The target was a bacterial protein containing a GA module, a small helical domain best known for binding serum albumin. Its site was mostly helical, combining hydrophobic side chains with polar ones and taking in nearby loops. All structures and outcomes described here were computed, and none was measured experimentally.

Target sequence: AKNNANQRLSTLDNLNNAQKGAVTGNINQAHTVAEVTQAIQTAQELNTAMGNLKNSLNDKDTTLGSQDFADADPEKKNAYNEAVRNAENILNKSTGTNVPKDQVEAAMNQV

Starting binder, an 83-residue minibinder: SSEETADELSDLIIELALELTEADLEEALELAKVYVRKGASILEKAKSEGASEEDIEEYISIFENLISVAKKIIKLKKEEAAS

Structure prediction before any mutation:
């Protein structure tokens, strides 16, 4: 049954503006109704991946302040900082690019 | 806010696409009218509330996308009925 949670499923709230615009373009390029359905499904999966990426950054301040991070060698510190920067770039509402699901998941795995 | 208005209009595009793909052609035509009226109402409210010219241009662009998507899906449904 529909409720306020349905807004999350239908609104694509986690997509950046470029990704939202691409949904319209993908629909307009479809040749069948089934292809429209697939474009929507792809966008919904992308929205979930973007939400997971956003959630992966929830621990950022805790990690940066942790003793384990302080003890990590410089190469690992640099890799984490770079992964966070990349994730934040993808998540940026106005400047993020049309990054597909696989690349969003790859970025999340690096965090 | 201007982000909320743009998101509301964009949400209508997705809702329209979902509803139209599931409906038969006759129902899809009626639903398309409903969603276009909803989008027009959001745009008129934003104008009446004094949104900037730049924001209005953005909203119009999104509303045009709503219309484009509705037309596209209706076209595809007509093509399937004819084949």
């Amino acid at each position: 049954a529909k409720n306020n949670a349905n807004q999350r499923l239908s609104t694509l709230d986690n997509l950046n503006n470029a990704q939202k615009g691409a949904v319209t373009g993908n629909i307009n390029q479809a040749h069948t109704v089934a292809e429209v359905t697939q474009a929507i499904q792809t966008a919904q999966e992308l929205n979930t991946a973007m939400g997971n990426l956003k959630n992966s950054l929830n621990d950022k301040d805790t990690t940066l302040g942790s003793q384990d991070f302080a003890d990590a060698d410089p190469e690992k510190k640099n890799a984490y900082n770079e992964a966070v920067r990349n994730a934040e770039n993808i998540l940026n509402k106005s400047t993020g690019t049309n990054v597909p699901k696989d690349q969003v998941e790859a970025a999340m795995n690096q965090v | 806010s201007s982000e909320e208005t743009a998101d509301e209009l964009s949400d209508l595009i997705i809702e329209l696409a979902l509803e139209l793909t599931e409906a038969d052609l006759e129902e899809a035509l009626e639903l398309a009218k409903v969603y276009v009226r909803k989008g027009a109402s959001i745009l008129e409210k934003a104008k009446s509330e004094g949104a900037s010219e730049e924001d209005i241009e953005e909203y119009i662009s999104i509303f045009e996308n709503l219309i484009s998507v509705a037309k596209k899906i209706i076209k595809l449904k007509k093509e399937e009925a004819a084949s």

The binder met the target with helices 1 and 3. From helix 1, Ile14, Ala17, Leu18 and Thr21 rested on a hydrophobic surface formed by the target's Leu12, Val23, Val33, Val36 and Ile40. Helix 3 lay across the target's Thr24, Ile27, Asn28 and the loop beginning at Ala30. Each round mutated the template, the best design so far, which at first was this starting binder.

With D7W+V69H+E80K in the first round, engagement with the target was predicted to be severely impaired. The binder's Asp7 had formed salt bridges with target Lys20 and Lys93, Val69 had touched Ile27, and Glu80 had hydrogen-bonded to the backbone of Val33. The mutant could not be placed reliably on the target. Losing acidic groups and crowding a hydrophobic contact were plausible causes, but their effects could not be separated.

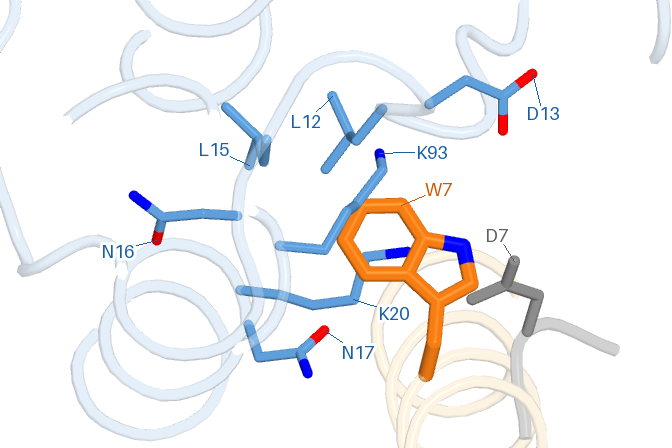
D7W near target Asn17, Lys20 and Lys93, with the old side chain in gray, the new one in orange and target residues in blue. Here and below, any dashes link polar atoms that lie close in one sampled model; some don't hold up in repeat predictions, and the text doesn't count them.

Carrying K72P, the binder formed a far weaker predicted interaction than the template. Lys72, in helix 3, had hydrogen-bonded to the target backbone at Asn28 and Ala30, and the mutant had no dependable bound arrangement. Proline lacks the amide hydrogen that a helix needs, so it probably distorted helix 3.

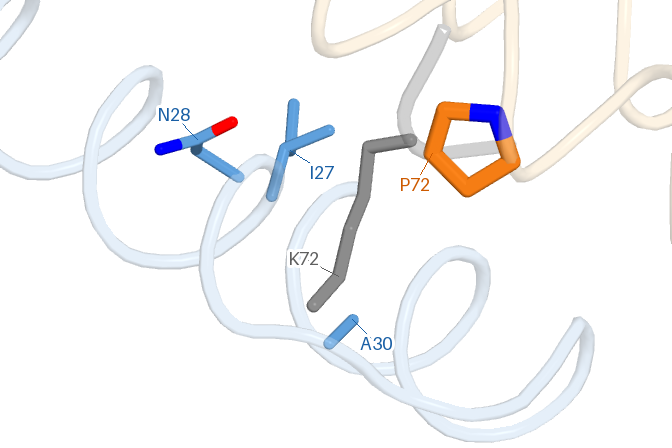
K72P beside target Ile27, Asn28 and Ala30.

The next round examined E3K+E19Q+E80K, and modelled binding was diminished. In helix 1, position 3 still only grazed target Lys93, while Gln19 found a contact with Leu9. Lys80 lost the hold that glutamate had on Val33, and the binder's Asp7 and Thr21 parted from target Lys93 and Val33, respectively. A backbone amide can donate a hydrogen bond to glutamate but not to charged lysine, which may explain part of the decline.

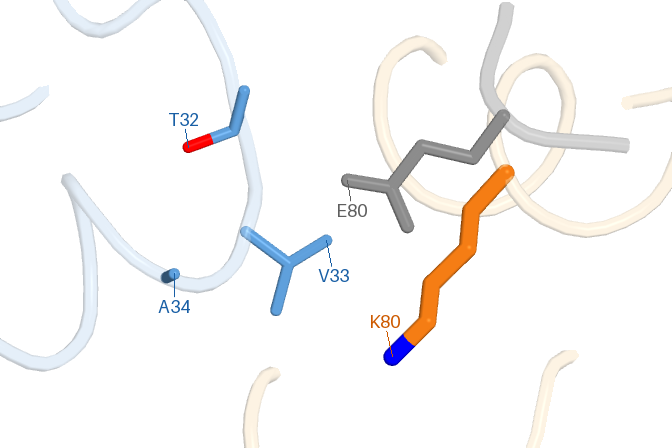
E80K beside target Thr32, Val33 and Ala34.

For L18F, predicted affinity came out about level. Phenylalanine leaned on target Ile40 as leucine had, suggesting room for either hydrophobic shape. The Asp7 salt bridge to target Lys93 disappeared, as did the Thr21 contact and Glu80 hydrogen bond with target Val33, so these seemed individually dispensable.

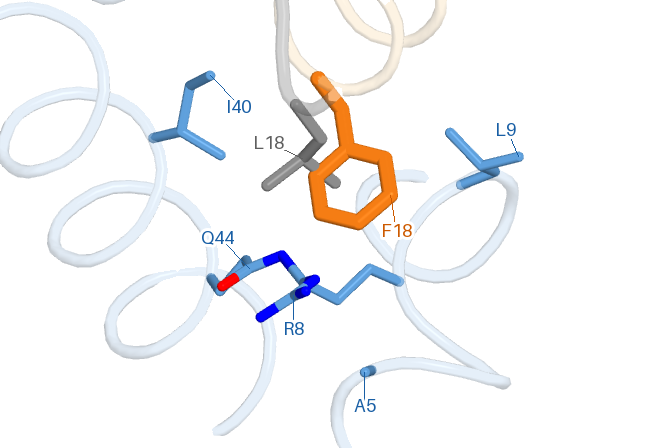
L18F near target Leu9, Ile40 and Gln44.

Swapped into the template, D11Y+T21L+K77W greatly impaired computed binding. Tyr11 exchanged an unfavorable approach to target Asp13 for contact with Thr11 and Leu12. Leu21 kept target Val36 but traded Val33 for Thr37, and Trp77 in helix 3 only brushed Val33, like the lysine before it. These contacts did not explain so large a loss.

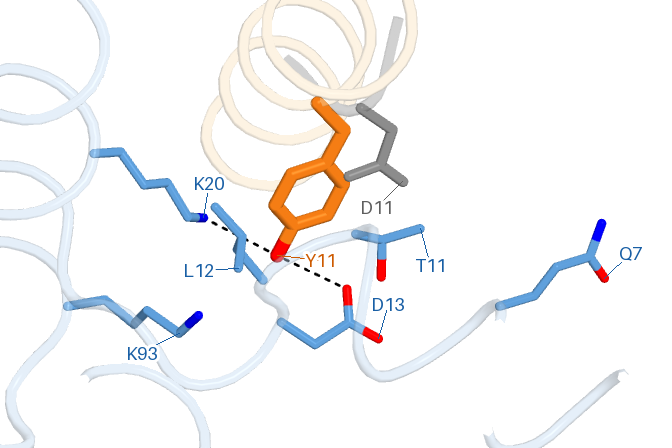
D11Y near target Thr11, Leu12 and Asp13.

When the binder took on K72F, its expected engagement fell sharply. The ring lay against target Ile27, Asn28 and Ala30 but could not make lysine's hydrogen bonds. Neighbors suffered too: binder Ser68 lost its hydrogen bond to Asn28, Val69 left Ile27, and Leu76 left Ala30. A bulky, rigid ring may have pushed helix 3 out of position.

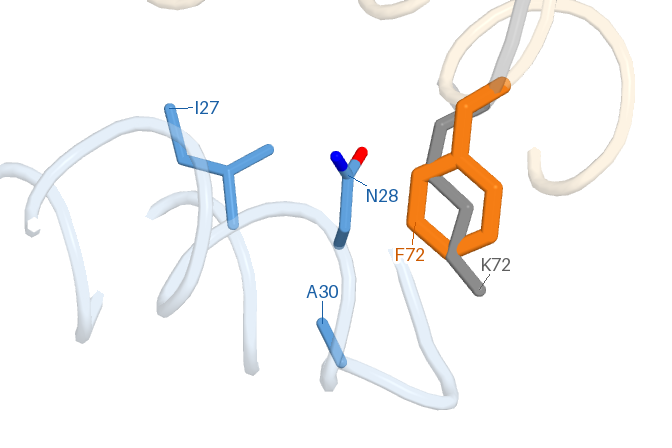
K72F beside target Ile27, Asn28 and Ala30.

Carrying E3R+L18R+V69F, the binder was predicted to interact much more weakly, and its position on the target became uncertain. Glu3 had been peripheral, whereas Leu18 and Val69 had met target Ile40 and Ile27. A charge against hydrophobic surface or a crowded ring could each have been costly, but neither was tested alone.

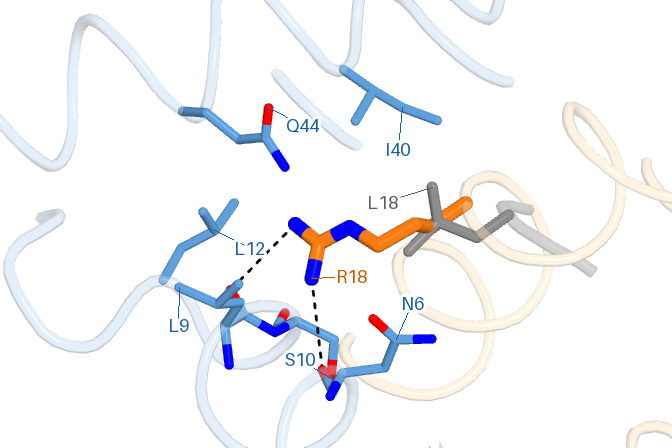
L18R near target Leu9, Leu12 and Ile40.

The following round examined I14M+A17I+T21A, all in helix 1, and predicted binding was enhanced. Met14 retained target Leu12 and Val23 and also reached Lys20. Ile17 spanned Ile27 and Ile40, where alanine had reached only Ile40. Ala21 gave up Val33 and Val36 and merely skimmed Ile40. Elsewhere, binder Asp7 traded its salt bridge with Lys93 for a hydrogen bond to Asn17, Asp11 moved clear of Asp13, and Leu18 left Ile40. Fuller packing in the middle of the helix, with less bulk a turn later, probably let it settle better, although no single mutation could be credited. This design became the template.

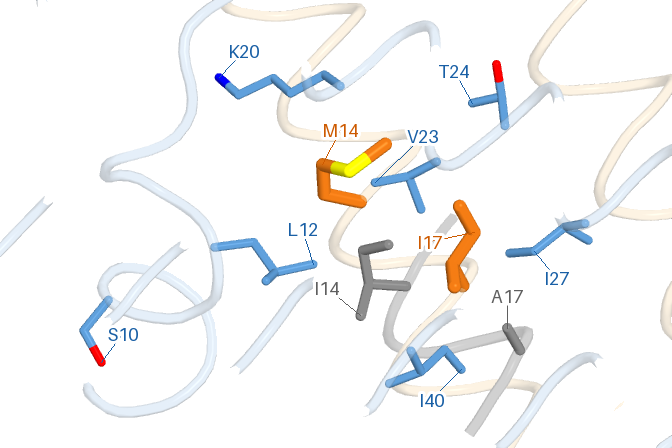
I14M and A17I among target Leu12, Lys20, Val23, Ile27 and Ile40.

With K72V, computed affinity stayed roughly flat. Valine still touched target Asn28 but lost Ile27 and the backbone hydrogen bonds. Those bonds were evidently not essential in this template, suggesting that proline and phenylalanine had done their harm mainly through shape. Lys72 stayed.

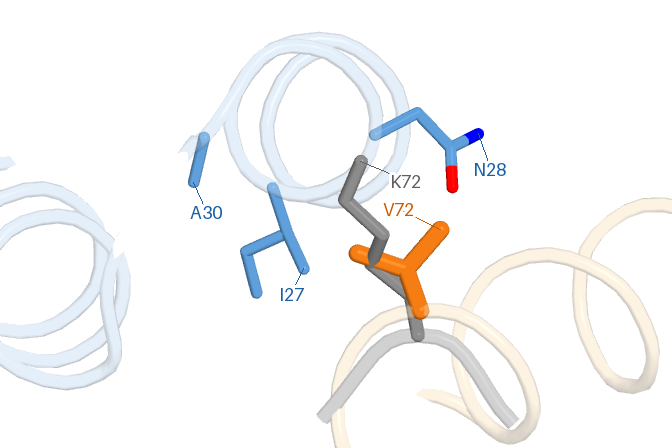
K72V beside target Ile27, Asn28 and Ala30.

Introduced into the template, E15K barely altered modelled binding. Glu15, in helix 1, had no lasting partner, and lysine reached target Thr11. The tolerated charge reversal suggested a position at the rim, and it was not kept.

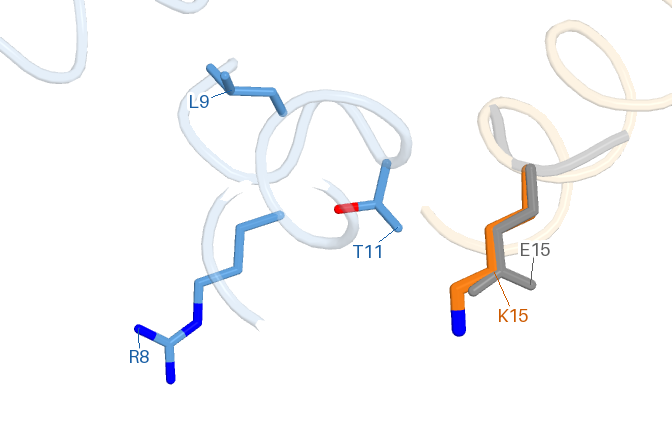
E15K near target Arg8, Leu9 and Thr11.

When the binder took on K72R, its predicted engagement was essentially preserved. Arginine, also long and positively charged, reproduced the hydrogen bonds to the target backbone at Asn28 and Ala30, though not the contact with Ile27. The template kept its lysine.

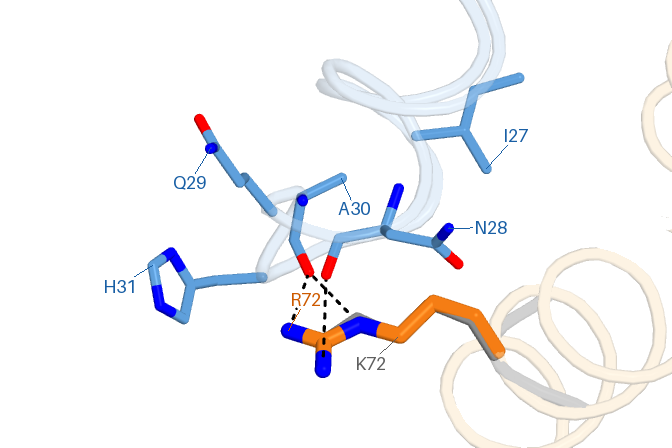
K72R beside target Ile27, Asn28 and Ala30.

Carrying D7E+M14I+L18A, the binder formed a far weaker computed interaction. Glu7 made a salt bridge with target Lys20 in place of the hydrogen bond to Asn17, and Ile14 no longer reached Lys20. Leu18 had by now settled against target Thr11 and Leu12, whereas Ala18 only grazed Ile40. Reduced hydrophobic coverage was a likely cause, which the salt bridge did not offset, but the mutations were not separated.

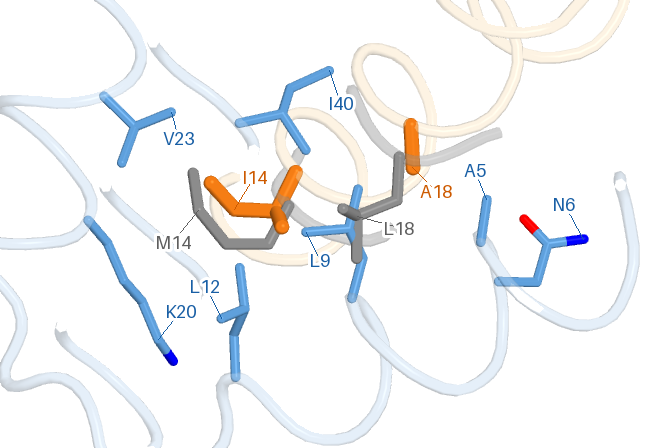
M14I and L18A near target Leu12, Lys20, Val23 and Ile40.

The next round examined S68Q, and expected binding was largely unaffected. Serine in helix 3 had hydrogen-bonded to target Asn28, while glutamine simply rested against it. One modest contact apparently replaced another, and Ser68 remained.

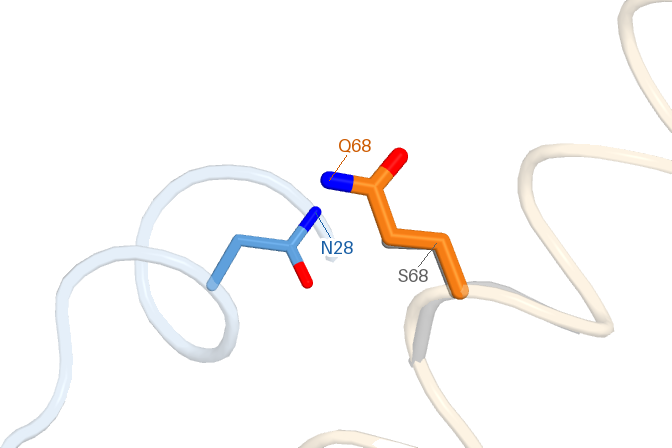
S68Q beside target Asn28.

For S10Y, predicted affinity went up. The short serine in helix 1 had scarcely reached target Asn17 and Lys20, whereas tyrosine lay against both. An aromatic ring can cover the aliphatic stem of a lysine while leaving its own hydroxyl in water, which probably suited this polar edge. As the only mutation, it could take the credit, and it joined the template.

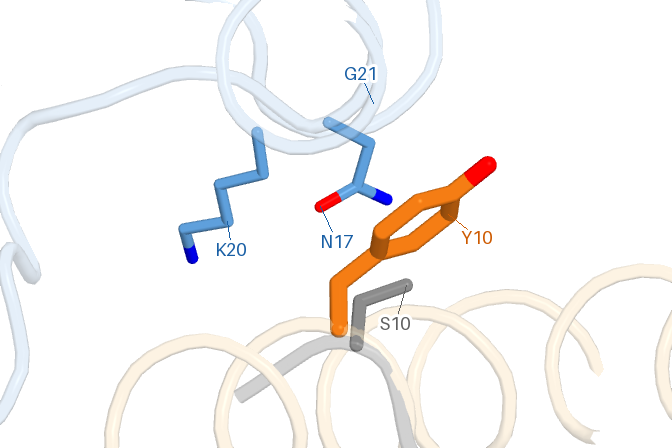
S10Y beside target Asn17, Lys20 and Gly21.

Swapped into the new template, E80L made little difference to computed binding. Glu80 was now only resting on target Val33, and leucine did likewise. Extra hydrophobicity seemed to add nothing at this end of helix 3, so glutamate stayed.

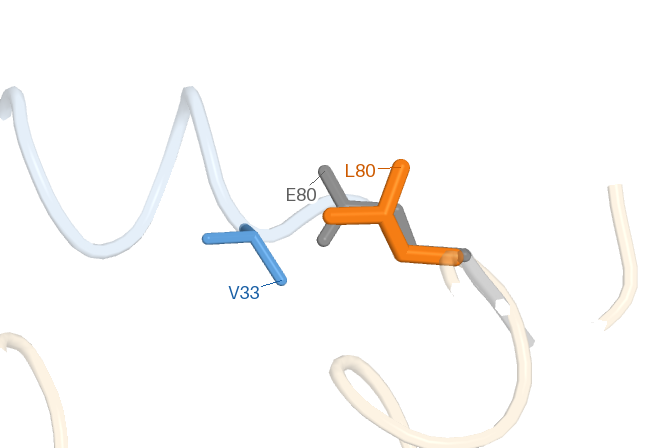
E80L beside target Val33.

When the binder took on E19L, its modelled engagement was about the same. Neither side chain at this helix 1 position held a persistent contact with the target, so leucine presumably had nothing to bury itself against. It was not adopted.

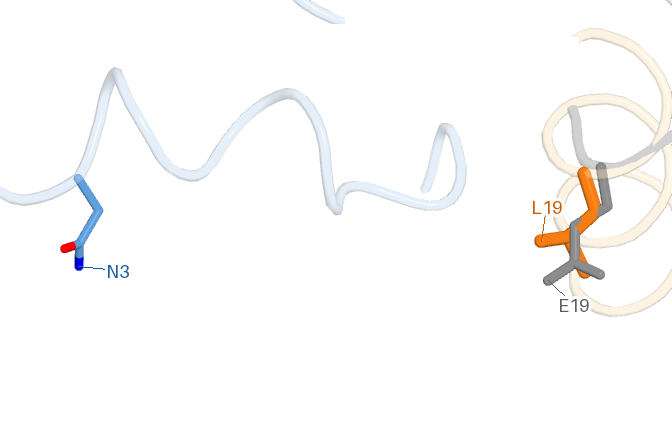
E19L with target Asn3.

Carrying I13H, the binder roughly matched the template's predicted interaction. Isoleucine in helix 1 had hardly met target Thr24, while histidine touched it and formed a hydrogen bond. Binder Tyr10 also gained Gly21, Ile17 gained Thr24, and the Val69 backbone bonded to Asn28, but Ile73 lost Val36. The gains may have been offset by that loss and by the cost of stripping water from polar groups. Ile13 was retained.

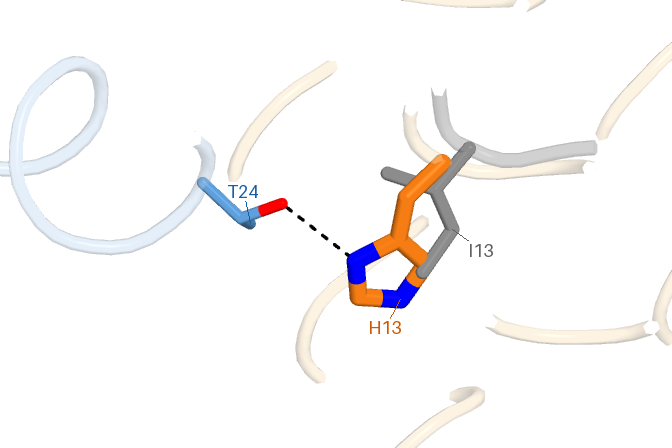
I13H beside target Thr24.

Another round examined M14F+E15I+L76K, and predicted binding was greatly diminished, with no trustworthy placement of the binder. Met14 had fitted among target Leu12, Lys20 and Val23, Glu15 had been free, and Leu76 had covered Ala30, His31 and Thr32. A rigid ring at 14 or a charge at 76 could have disrupted those fits, though the individual effects remained unknown.

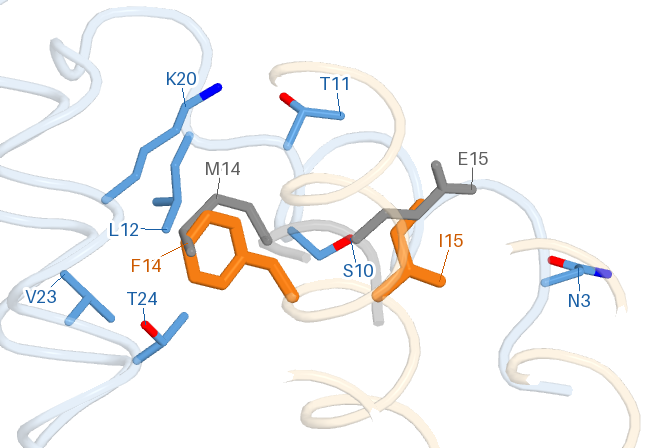
M14F and E15I near target Thr11, Leu12, Lys20 and Val23.

The best design overall was therefore the starting binder with S10Y+I14M+A17I+T21A. Its predicted binding was far better than at the start, and its interface was modelled with confidence.

Final sequence: SSEETADELYDLIMELILELAEADLEEALELAKVYVRKGASILEKAKSEGASEEDIEEYISIFENLISVAKKIIKLKKEEAAS

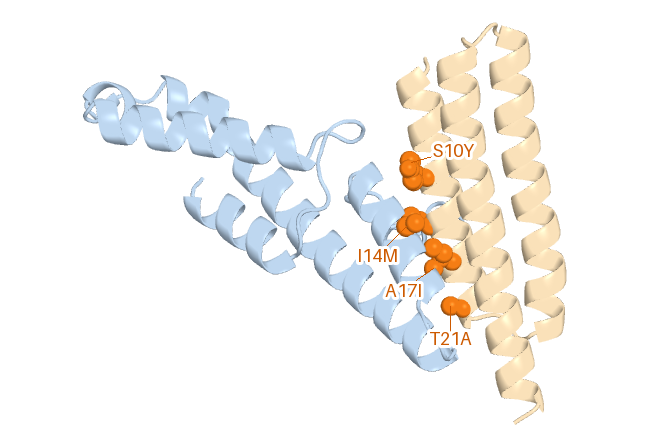
The final complex, with the target in pale blue, the binder in pale orange and side chains that differ from the start as orange spheres.

The predictions favored a closely fitted hydrophobic face on helix 1. Binder Met14 covered target Leu12, Lys20 and Val23, Ile17 bridged Ile27 and Ile40, and Leu18 rested on Ser10, Thr11 and Leu12, with a small alanine at 21. At the polar edge they favored tyrosine at 10, against target Asn17 and Lys20, alongside Asp7 hydrogen-bonding to Asn17 and Asp11 pairing with Lys20.

On helix 3, the favored design kept aliphatic side chains at 69, 73 and 76, against target Thr24, Ile27, Val36 and the Ala30 to Thr32 loop. Position 72 accepted lysine, arginine or valine, but the predictions argued against proline or phenylalanine there. The single mutations at 13, 15, 19, 68 and 80 offered little. Charge at 18 or 76, alanine at 18, and rings at 14 or 69 also looked worth avoiding, though that evidence came only from combined mutations.